# Designing an antibody Fv against a bacterial polymer-forming cytoskeletal protein

The target is a polymer-forming cytoskeletal protein from bacteria, possibly a single domain of it: MRTVLLLGSIAWMALPLPAQVLTNNGAMLFLNTGATMVVNGDVQQQASGTLQLQPSTTLQVSGNVTITSGQLQLNGDAFMQVTGNMTVGPTATVDRAANGTLEVHGTFNNQGTVTNHGTVEVGPP

The starting Fv, numbered sequentially along each chain: VH: EVQLVESGGGLVQPGGSLRLSCAASGFTYDEYADHWVRQAPGKGLEWVASIYSIDGDTYYADSVKGRFTISADTSKNTAYLQMNSLRAEDTAVYYCARAEYSKYDVRYYWGQGTLVTVSS VL: DIQMTQSPSSLSASVGDRVTITCRASQSINHFLAWYQQKPGKAPKLLIYSASRLQSGVPSRFSGSRSGTDFTLTISSLQPEDFATYYCQQSLNFIWTFGQGTKVEIK

Computed backbone of the complex, before any changes:
């Protein structure tokens, strides 16, 4: 089941700011195996929610990703791309499978815990 | 030991039908996708159909849509390809392949193939 | 429909040569690309998955790389057992697409 649950919205902002904000406010939000999701804007995760990318999924975020608390999980060979900046708060975790890919094109500010499973690769790609 | 074994190939006349089976053994994960891939004599690999284990969703190449049906019997750990309205261009070795999904990786397995010949 | 354009269609090389095969996707497939080796009468054998990850048991002379939608399989020092046909395959979702294949012949 490729299901996305969205919590919260800034629908009252009808001005010339077409960028989306996907806010996970404490839920289990996941992309089912094989799904692709494109956020033309920011992703915000708070209230100890979980964002889980199942194997063979793609999440593309054109804006910034902020994980104030809770978990981001990249399972299997999941692929996540952030065009903007990514911030991981002090109580947040990012759990990346060895073959999962997290590409952050802007600044990656990690104040929390980032873990990899399997073989550790050190140095530039 | 992980194994995929195809069966059900053979000689069939144009317009006829054939059912292929892909029996799986030694797998431990319940999330996977089974695929049929065919190869005509002297030609390259062509994906035919897929079925996802969790929801049973199916996917087909345009060349076989409406004629072929992929299905699965989870109690027998077996996928099937029902081939109807067969044509000469369906002549190929048919392989089954499995993408096995886990938190840690995606693993790919292939059977040895079964020959289907469509000929008068 | 994602199309995979593979080149060259064939090549001849000597033992010890560096061999490069390329594959281009018609749209973004991120890292969801595999390389297979196939010998006559045999099932395809996986060499590389996720564009650059070496499958267990595959010799380290094989490597894969990605630049945007362009993918490369490299054999750093060709061996006699490497004569075969090679295919790229996109695996972005449950719908697969193969390149046309590259036949590698040993001189």
């Amino acid at each position: 089941m490729r299901t996305v649950l969205l919590l919260g919205s800034i629908a009252w902002m009808a001005l010339p700011l077409p960028a989306q904000v996907l806010t996970n406010n404490g839920a289990m939000l996941f992309l089912n195996t094989g799904a692709t999701m494109v956020v033309n804007g920011d992703v915000q995760q708070q209230a100890s929610g979980t964002l889980q990318l199942q194997p063979s999924t793609t999440l593309q975020v054109s804006g910034n990703v902020t994980i104030t608390s809770g978990q981001l999980q990249l399972n299997g060979d999941a692929f996540m791309q952030v065009t903007g900046n990514m911030t991981v708060g002090p109580t947040a975790t990012v759990d990346r499978a060895a073959n999962g890919t997290l590409e952050v094109h802007g600044t990656f500010n990690n104040q929390g815990t980032v873990t990899n499973h399997g073989t550790v690769e050190v140095g530039p790609p | 030991e992980v194994q995929l074994v195809e069966s059900g190939g053979g000689l069939v006349q144009p317009g006829g039908s054939l059912r292929l089976s892909c029996a799986a053994s030694g797998f431990t994960y319940d999330e996977y996708a089974d695929h049929w891939v065919r190869q005509a004599p002297g030609k390259g690999l062509e994906w035919v159909a897929s079925i996802y284990s969790i929801d049973g969703d199916t996917y087909y190449a345009d060349s076989v849509k409406g004629r072929f049906t992929i299905s699965a019997d989870t109690s027998k750990n077996t996928a099937y390809l029902q081939m109807n309205s067969l044509r000469a261009e369906d002549t190929a070795v048919y392989y089954c392949a499995r993408a096995e999904y886990s938190k840690y990786d995606v693993r790919y397995y292939w059977g040895q193939g079964t020959l289907v010949t469509v000929s008068s | 429909d994602i199309q995979m354009t593979q080149s060259p269609s064939s090549l001849s090389a000597s033992v010890g040569d560096r061999v490069t095969i390329t594959c281009r996707a018609s749209q973004s497939i991120n890292h969801f690309l595999a390389w297979y080796q196939q010998k006559p009468g045999k099932a395809p054998k996986l060499l590389i998955y996720s564009a650059s990850r070496l499958q267990s048991g595959v010799p380290s002379r094989f490597s894969g790389s990605r630049s945007g939608t362009d993918f490369t399989l490299t054999i750093s020092s060709l061996q006699p057992e490497d004569f075969a046909t090679y295919y790229c395959q996109q695996s972005l979702n449950f719908i697969w697409t193969f390149g046309q294949g590259t036949k590698v012949e040993i001189k």

Every structure and binding outcome here is computed rather than measured.

## 1. Heavy-chain Y104F; light-chain F32Y and S50D

Let's begin with heavy-chain Y104F and light-chain F32Y and S50D, which together lower predicted affinity. Originally, heavy-chain Y104 rests on target H117, light-chain F32 lies against target S56, D77 and F79, and light-chain S50 grazes target D77. The variant cannot be placed reliably, so its contacts are unknown. An aspartate beside target D77 might be repelled, but that is conjecture. We keep the starting design.

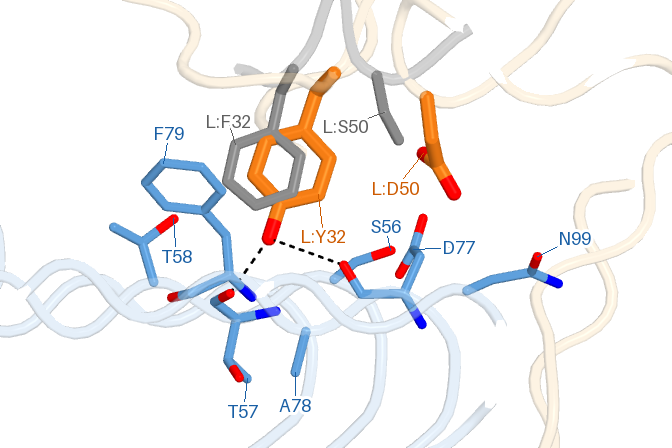
Light-chain F32Y and S50D near target S56, D77 and F79, with old side chains gray, new ones orange and target residues blue. Here and below, any dashes link polar atoms that lie close in one sampled model; a bond that most other predictions lack is treated as absent in the text.

## 2. Light-chain F32R

With light-chain F32R alone, predicted affinity is about unchanged. The arginine gives up the ring's packing on target F79, but forms a salt bridge with target D77 and hydrogen bonds to T58 and the T57 and D77 backbone. Meanwhile, light-chain H31 loses its bond to target T101, and light-chain Y49 leaves target N99. Gains and losses seem to cancel, and the starting design stays.

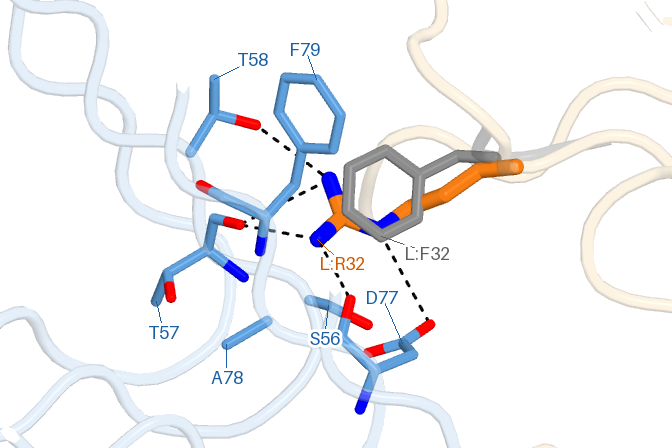
Light-chain F32R beside target S56, T57, T58, D77 and F79.

## 3. Light-chain N30Y

Try light-chain N30Y, and the modelled interaction gets stronger. The asparagine hydrogen-bonds to target T58 and touches F79. Tyrosine spreads across target T58, Q60 and F79 and hydrogen-bonds to Q60, so a broad ring probably covers this strand surface better. Light-chain R53 also gains bonds to the target backbone at N99 and G100. This becomes the running best.

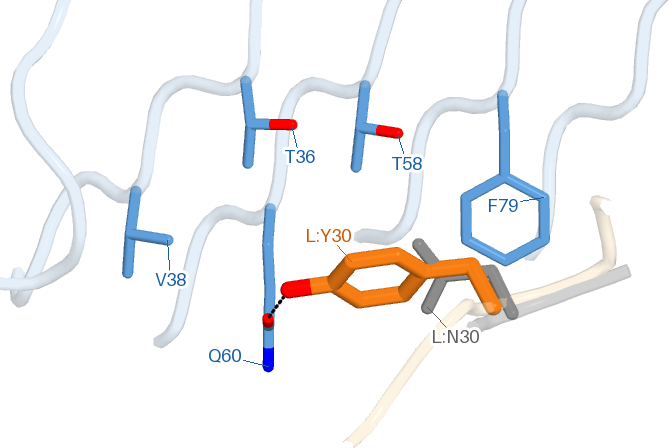
Light-chain N30Y with target T58, Q60 and F79.

## 4. Heavy-chain A33T; light-chain H31L and F32R

Heavy-chain A33T with light-chain H31L and F32R is predicted to boost binding. Heavy-chain position 33 has no lasting contact either way. Light-chain L31 replaces histidine's hydrogen bonds with packing on target F79 and T101, while light-chain R32 again pairs with target D77. Light-chain N93 and F94 also pick up target T36 and G34, respectively.

Perhaps arginine works better beside the new tyrosine and leucine, which cover target F79, but we cannot divide the credit. All three substitutions carry forward.

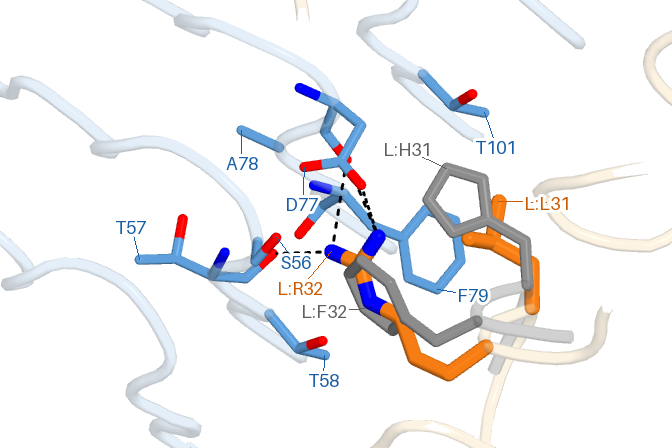
Light-chain F32R and H31L near target D77, F79 and T101.

## 5. Heavy-chain E31D and Y104D; light-chain Y49Q and S91R

Now we combine heavy-chain E31D and Y104D with light-chain Y49Q and S91R, and predicted affinity is higher. Heavy-chain D31 keeps the hydrogen bond to target T33, and heavy-chain position 104 only skims the target before and after. Light-chain Q49 gives up tyrosine's hold on target N99, and light-chain position 91 still has no steady partner.

The benefit may be indirect: heavy-chain D105 now bonds to and packs against target N99, heavy-chain V106 reaches target P55, and light-chain R53 no longer sits near the like charge of target R96. All four join the running best.

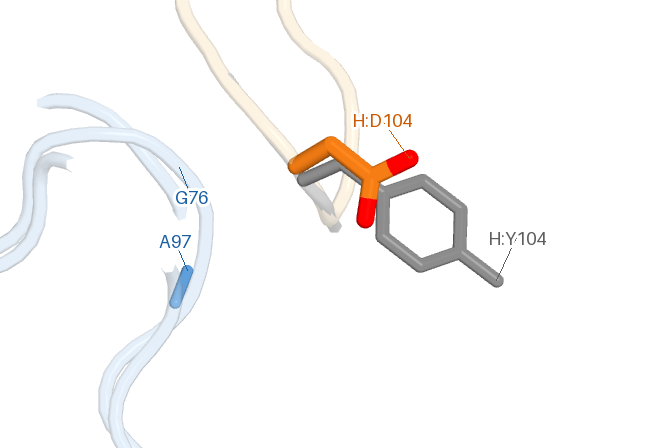
Heavy-chain Y104D near target G76 and A97.

## 6. Heavy-chain D104E

Heavy-chain D104E makes no appreciable difference to predicted binding. Both acids merely brush target G76 and A97, so the extra length apparently finds nothing to grip. We keep aspartate.

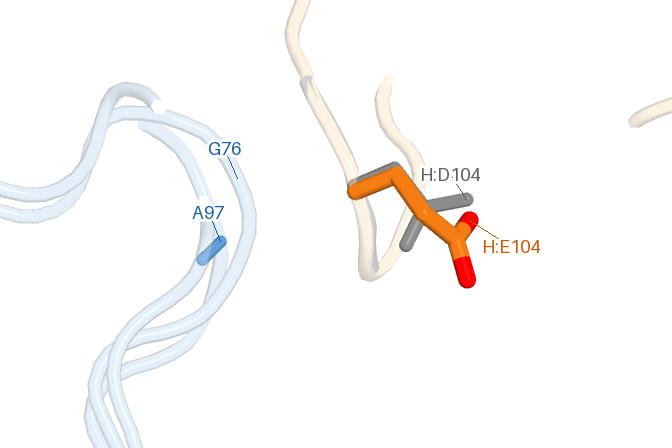
Heavy-chain D104E beside target G76 and A97.

## 7. Heavy-chain D31G and D105G; light-chain L31M

For heavy-chain D31G and D105G plus light-chain L31M, the predicted effect is strongly negative. The glycines remove hydrogen bonds to target T33 and N99, respectively, and may loosen their loops. The methionine keeps target F79 but loses T101. A new salt bridge from heavy-chain K103 to target D95 evidently cannot compensate, and we discard the variant.

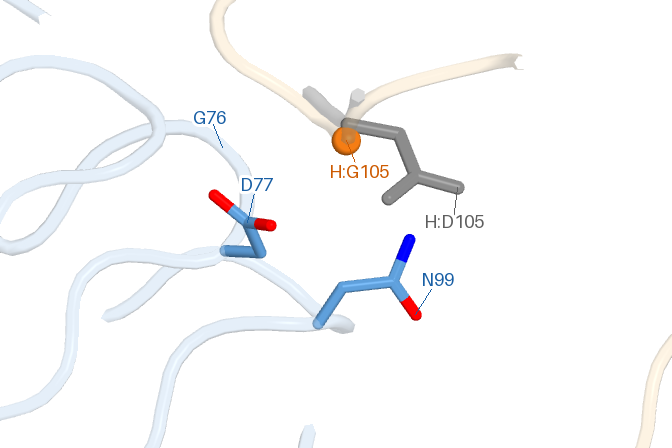
Heavy-chain D105G near target G76, D77 and N99.

## 8. Heavy-chain V106I

Heavy-chain V106I is predicted to diminish binding. Valine sits against target P55 and D77; isoleucine keeps these and adds S56. The contacts don't explain the loss, though the space may be tight. Valine stays.

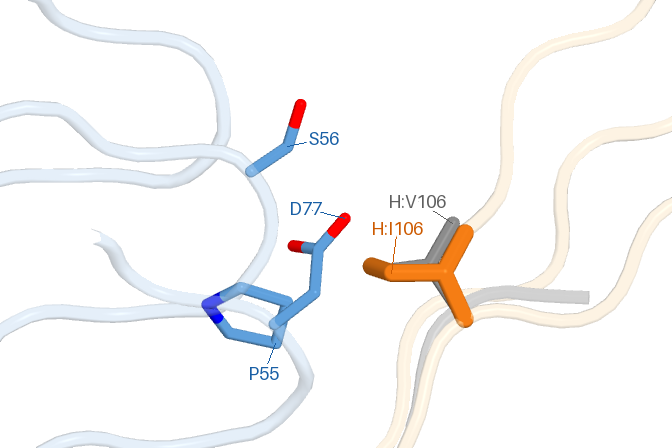
Heavy-chain V106I against target P55, S56 and D77.

## 9. Heavy-chain Y52M and Y101L; light-chain Y30D and F94V

With heavy-chain Y52M and Y101L and light-chain Y30D and F94V, the modelled interaction gets much weaker. Notice that each substitution removes an aromatic ring. Heavy-chain M52 still touches target T33, but heavy-chain L101 loses target S56, light-chain D30 loses target Q60, and light-chain V94 falls away from target T33 and G34. The salt bridge from light-chain R32 to target D77 also goes. Reduced surface coverage is a plausible cause, and we retain the rings.

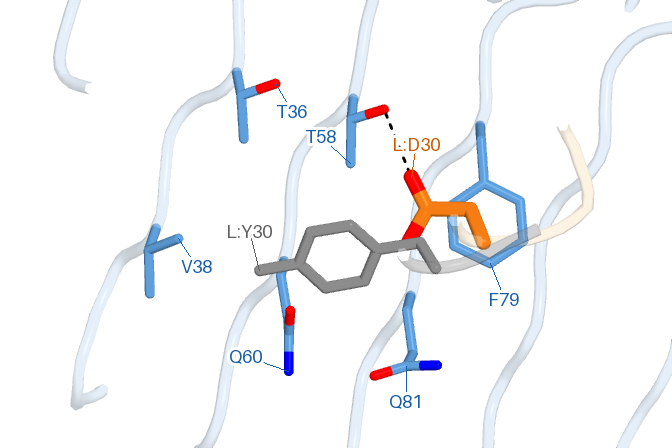
Light-chain Y30D with target T58, Q60 and F79.

## 10. Heavy-chain Y101W and K103W; light-chain L92P

Heavy-chain Y101W and K103W with light-chain L92P give far lower predicted affinity. Beforehand, heavy-chain Y101 covers target T33, P55 and S56, heavy-chain K103 lies along target N75 and G76, and light-chain L92 is marginal. Afterwards there is no trustworthy bound structure to inspect. The tryptophans might crowd the interface, or proline might distort CDR-L3. None is kept.

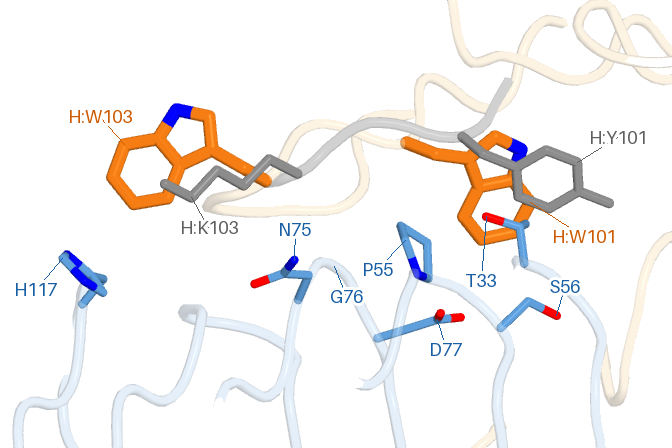
Heavy-chain Y101W and K103W near target T33, P55, N75 and G76.

## 11. Heavy-chain K103S and Y108E; light-chain L31F

Next come heavy-chain K103S and Y108E and light-chain L31F, and predicted binding drops sharply. The serine preserves lysine's packing on target N75 and its backbone bond to G76. The glutamate loses tyrosine's light touch on target S56 and D77, and may bring unwelcome charge near D77. The phenylalanine retains target F79 but not T101. No single cause stands out, and the running best holds.

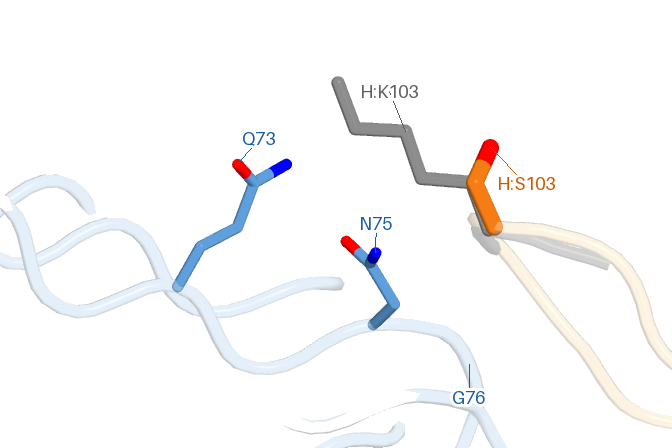
Heavy-chain K103S beside target Q73, N75 and G76.

## 12. Heavy-chain K103R

The predicted effect of heavy-chain K103R is neutral. Arginine, like lysine and serine, packs on target N75 and bonds to G76. That bond joins backbone to backbone, which probably explains why it survives these swaps. Lysine remains.

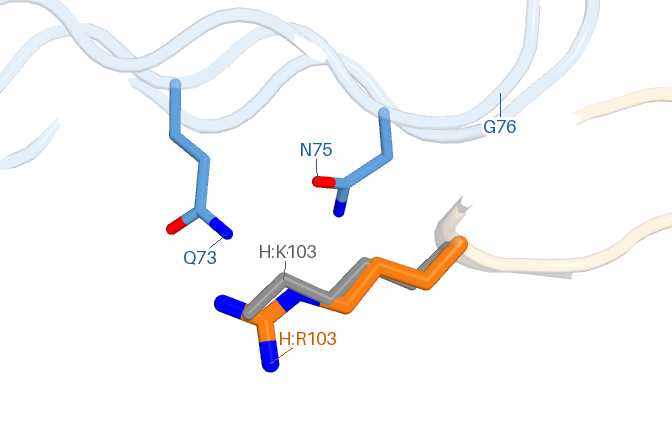
Heavy-chain K103R beside target Q73, N75 and G76.

## 13. Heavy-chain Y52W

After heavy-chain Y52W, the modelled interaction is about as strong as before. The larger ring keeps target T33 and extends to N32, so there seems to be room here but little to gain. We stay with tyrosine.

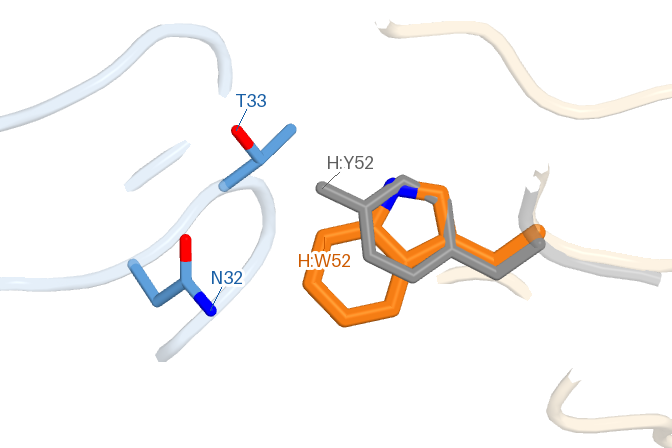
Heavy-chain Y52W against target N32 and T33.

## 14. Heavy-chain Y108K; light-chain R32Y and R53L

Together, heavy-chain Y108K and light-chain R32Y and R53L are predicted to diminish binding greatly. Heavy-chain K108 makes no steady contact, and light-chain L53 loses the hydrogen bond to target N99. Light-chain Y32 still bonds to the target T57 backbone and adds T58, but cannot form a salt bridge with D77. Light-chain R91 takes over that pairing, without rescuing the prediction. The running best is unchanged.

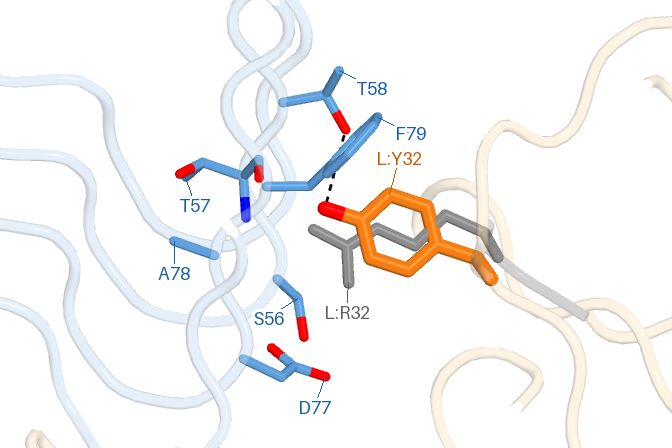
Light-chain R32Y near target S56, T57, T58 and D77.

## 15. Heavy-chain D31E, Y52N and V106I; light-chain S50G

Take heavy-chain D31E, Y52N and V106I with light-chain S50G: predicted affinity is much lower. Heavy-chain E31 keeps its bond to target T33, but heavy-chain N52 loses the ring's packing there. The isoleucine, already unfavorable alone, touches target P55 and D77 as valine does. Light-chain position 50 has no steady contact either way, while light-chain R53 loses its bond to target N99. Several losses may add up, and we set the variant aside.

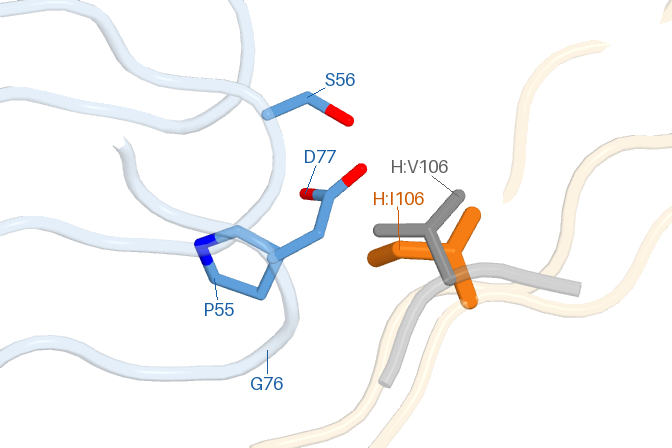
Heavy-chain V106I near target P55, S56 and D77.

## 16. Light-chain R53L

By itself, light-chain R53L leaves predicted affinity roughly level. Leucine still packs on target N99 without arginine's hydrogen bond, and heavy-chain D105 and V106 lose packing on target N99 and P55, respectively. Those contacts look dispensable here, which suggests that the drop in variant 14 involves its other substitutions. Arginine stays.

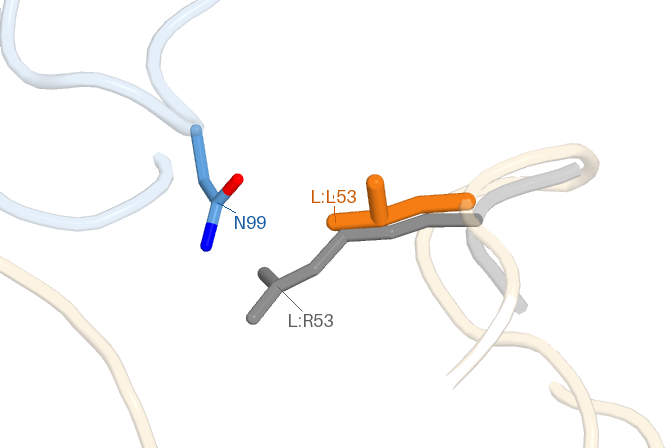
Light-chain R53L beside target N99.

## What the predictions favor

The best design overall is variant 5: VH: EVQLVESGGGLVQPGGSLRLSCAASGFTYDDYTDHWVRQAPGKGLEWVASIYSIDGDTYYADSVKGRFTISADTSKNTAYLQMNSLRAEDTAVYYCARAEYSKDDVRYYWGQGTLVTVSS VL: DIQMTQSPSSLSASVGDRVTITCRASQSIYLRLAWYQQKPGKAPKLLIQSASRLQSGVPSRFSGSRSGTDFTLTISSLQPEDFATYYCQQRLNFIWTFGQGTKVEIK

It carries heavy-chain E31D, A33T and Y104D and light-chain N30Y, H31L, F32R, Y49Q and S91R. Its predicted binding is far stronger than the start's, with moderate confidence in the modelled interface.

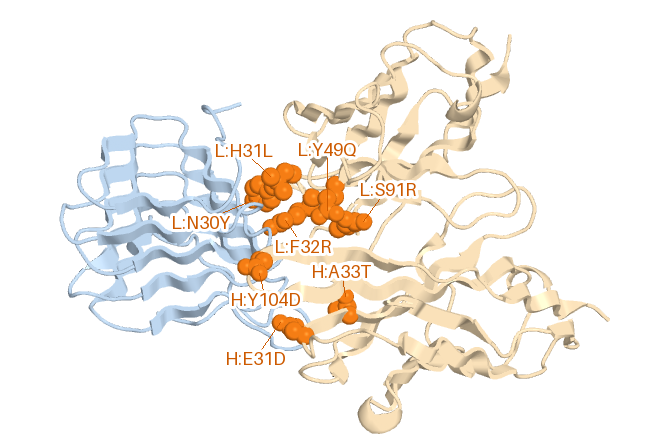
The final complex, with the target pale blue, the binder pale orange and side chains that differ from the start as orange spheres.

So what does this target want? The clearest single gain comes from tyrosine at light-chain 30, covering target T58, Q60 and F79. Beside it, the predictions favor light-chain L31 on target F79 and T101, together with light-chain R32 paired with target D77. Light-chain R66 keeps a salt bridge with target E103 that no substitution tests.

Around target T33, they favor rings at heavy-chain 52 and 101 and light-chain 94, plus a hydrogen-bonding acid at heavy-chain 31. Along CDR-H3, they favor a backbone bond from position 103 to target G76, aspartate at 105 facing target N99, and compact valine at 106. Heavy-chain 103 accepts lysine or arginine, heavy-chain 104 either acid, and light-chain 53 arginine or leucine.

Avoid isoleucine at heavy-chain 106. On the less certain evidence of combined substitutions, also avoid stripping away the rings, replacing the hydrogen-bonding aspartates with glycine, putting a charge at heavy-chain 108, or combining CDR-H3 tryptophans with a CDR-L3 proline.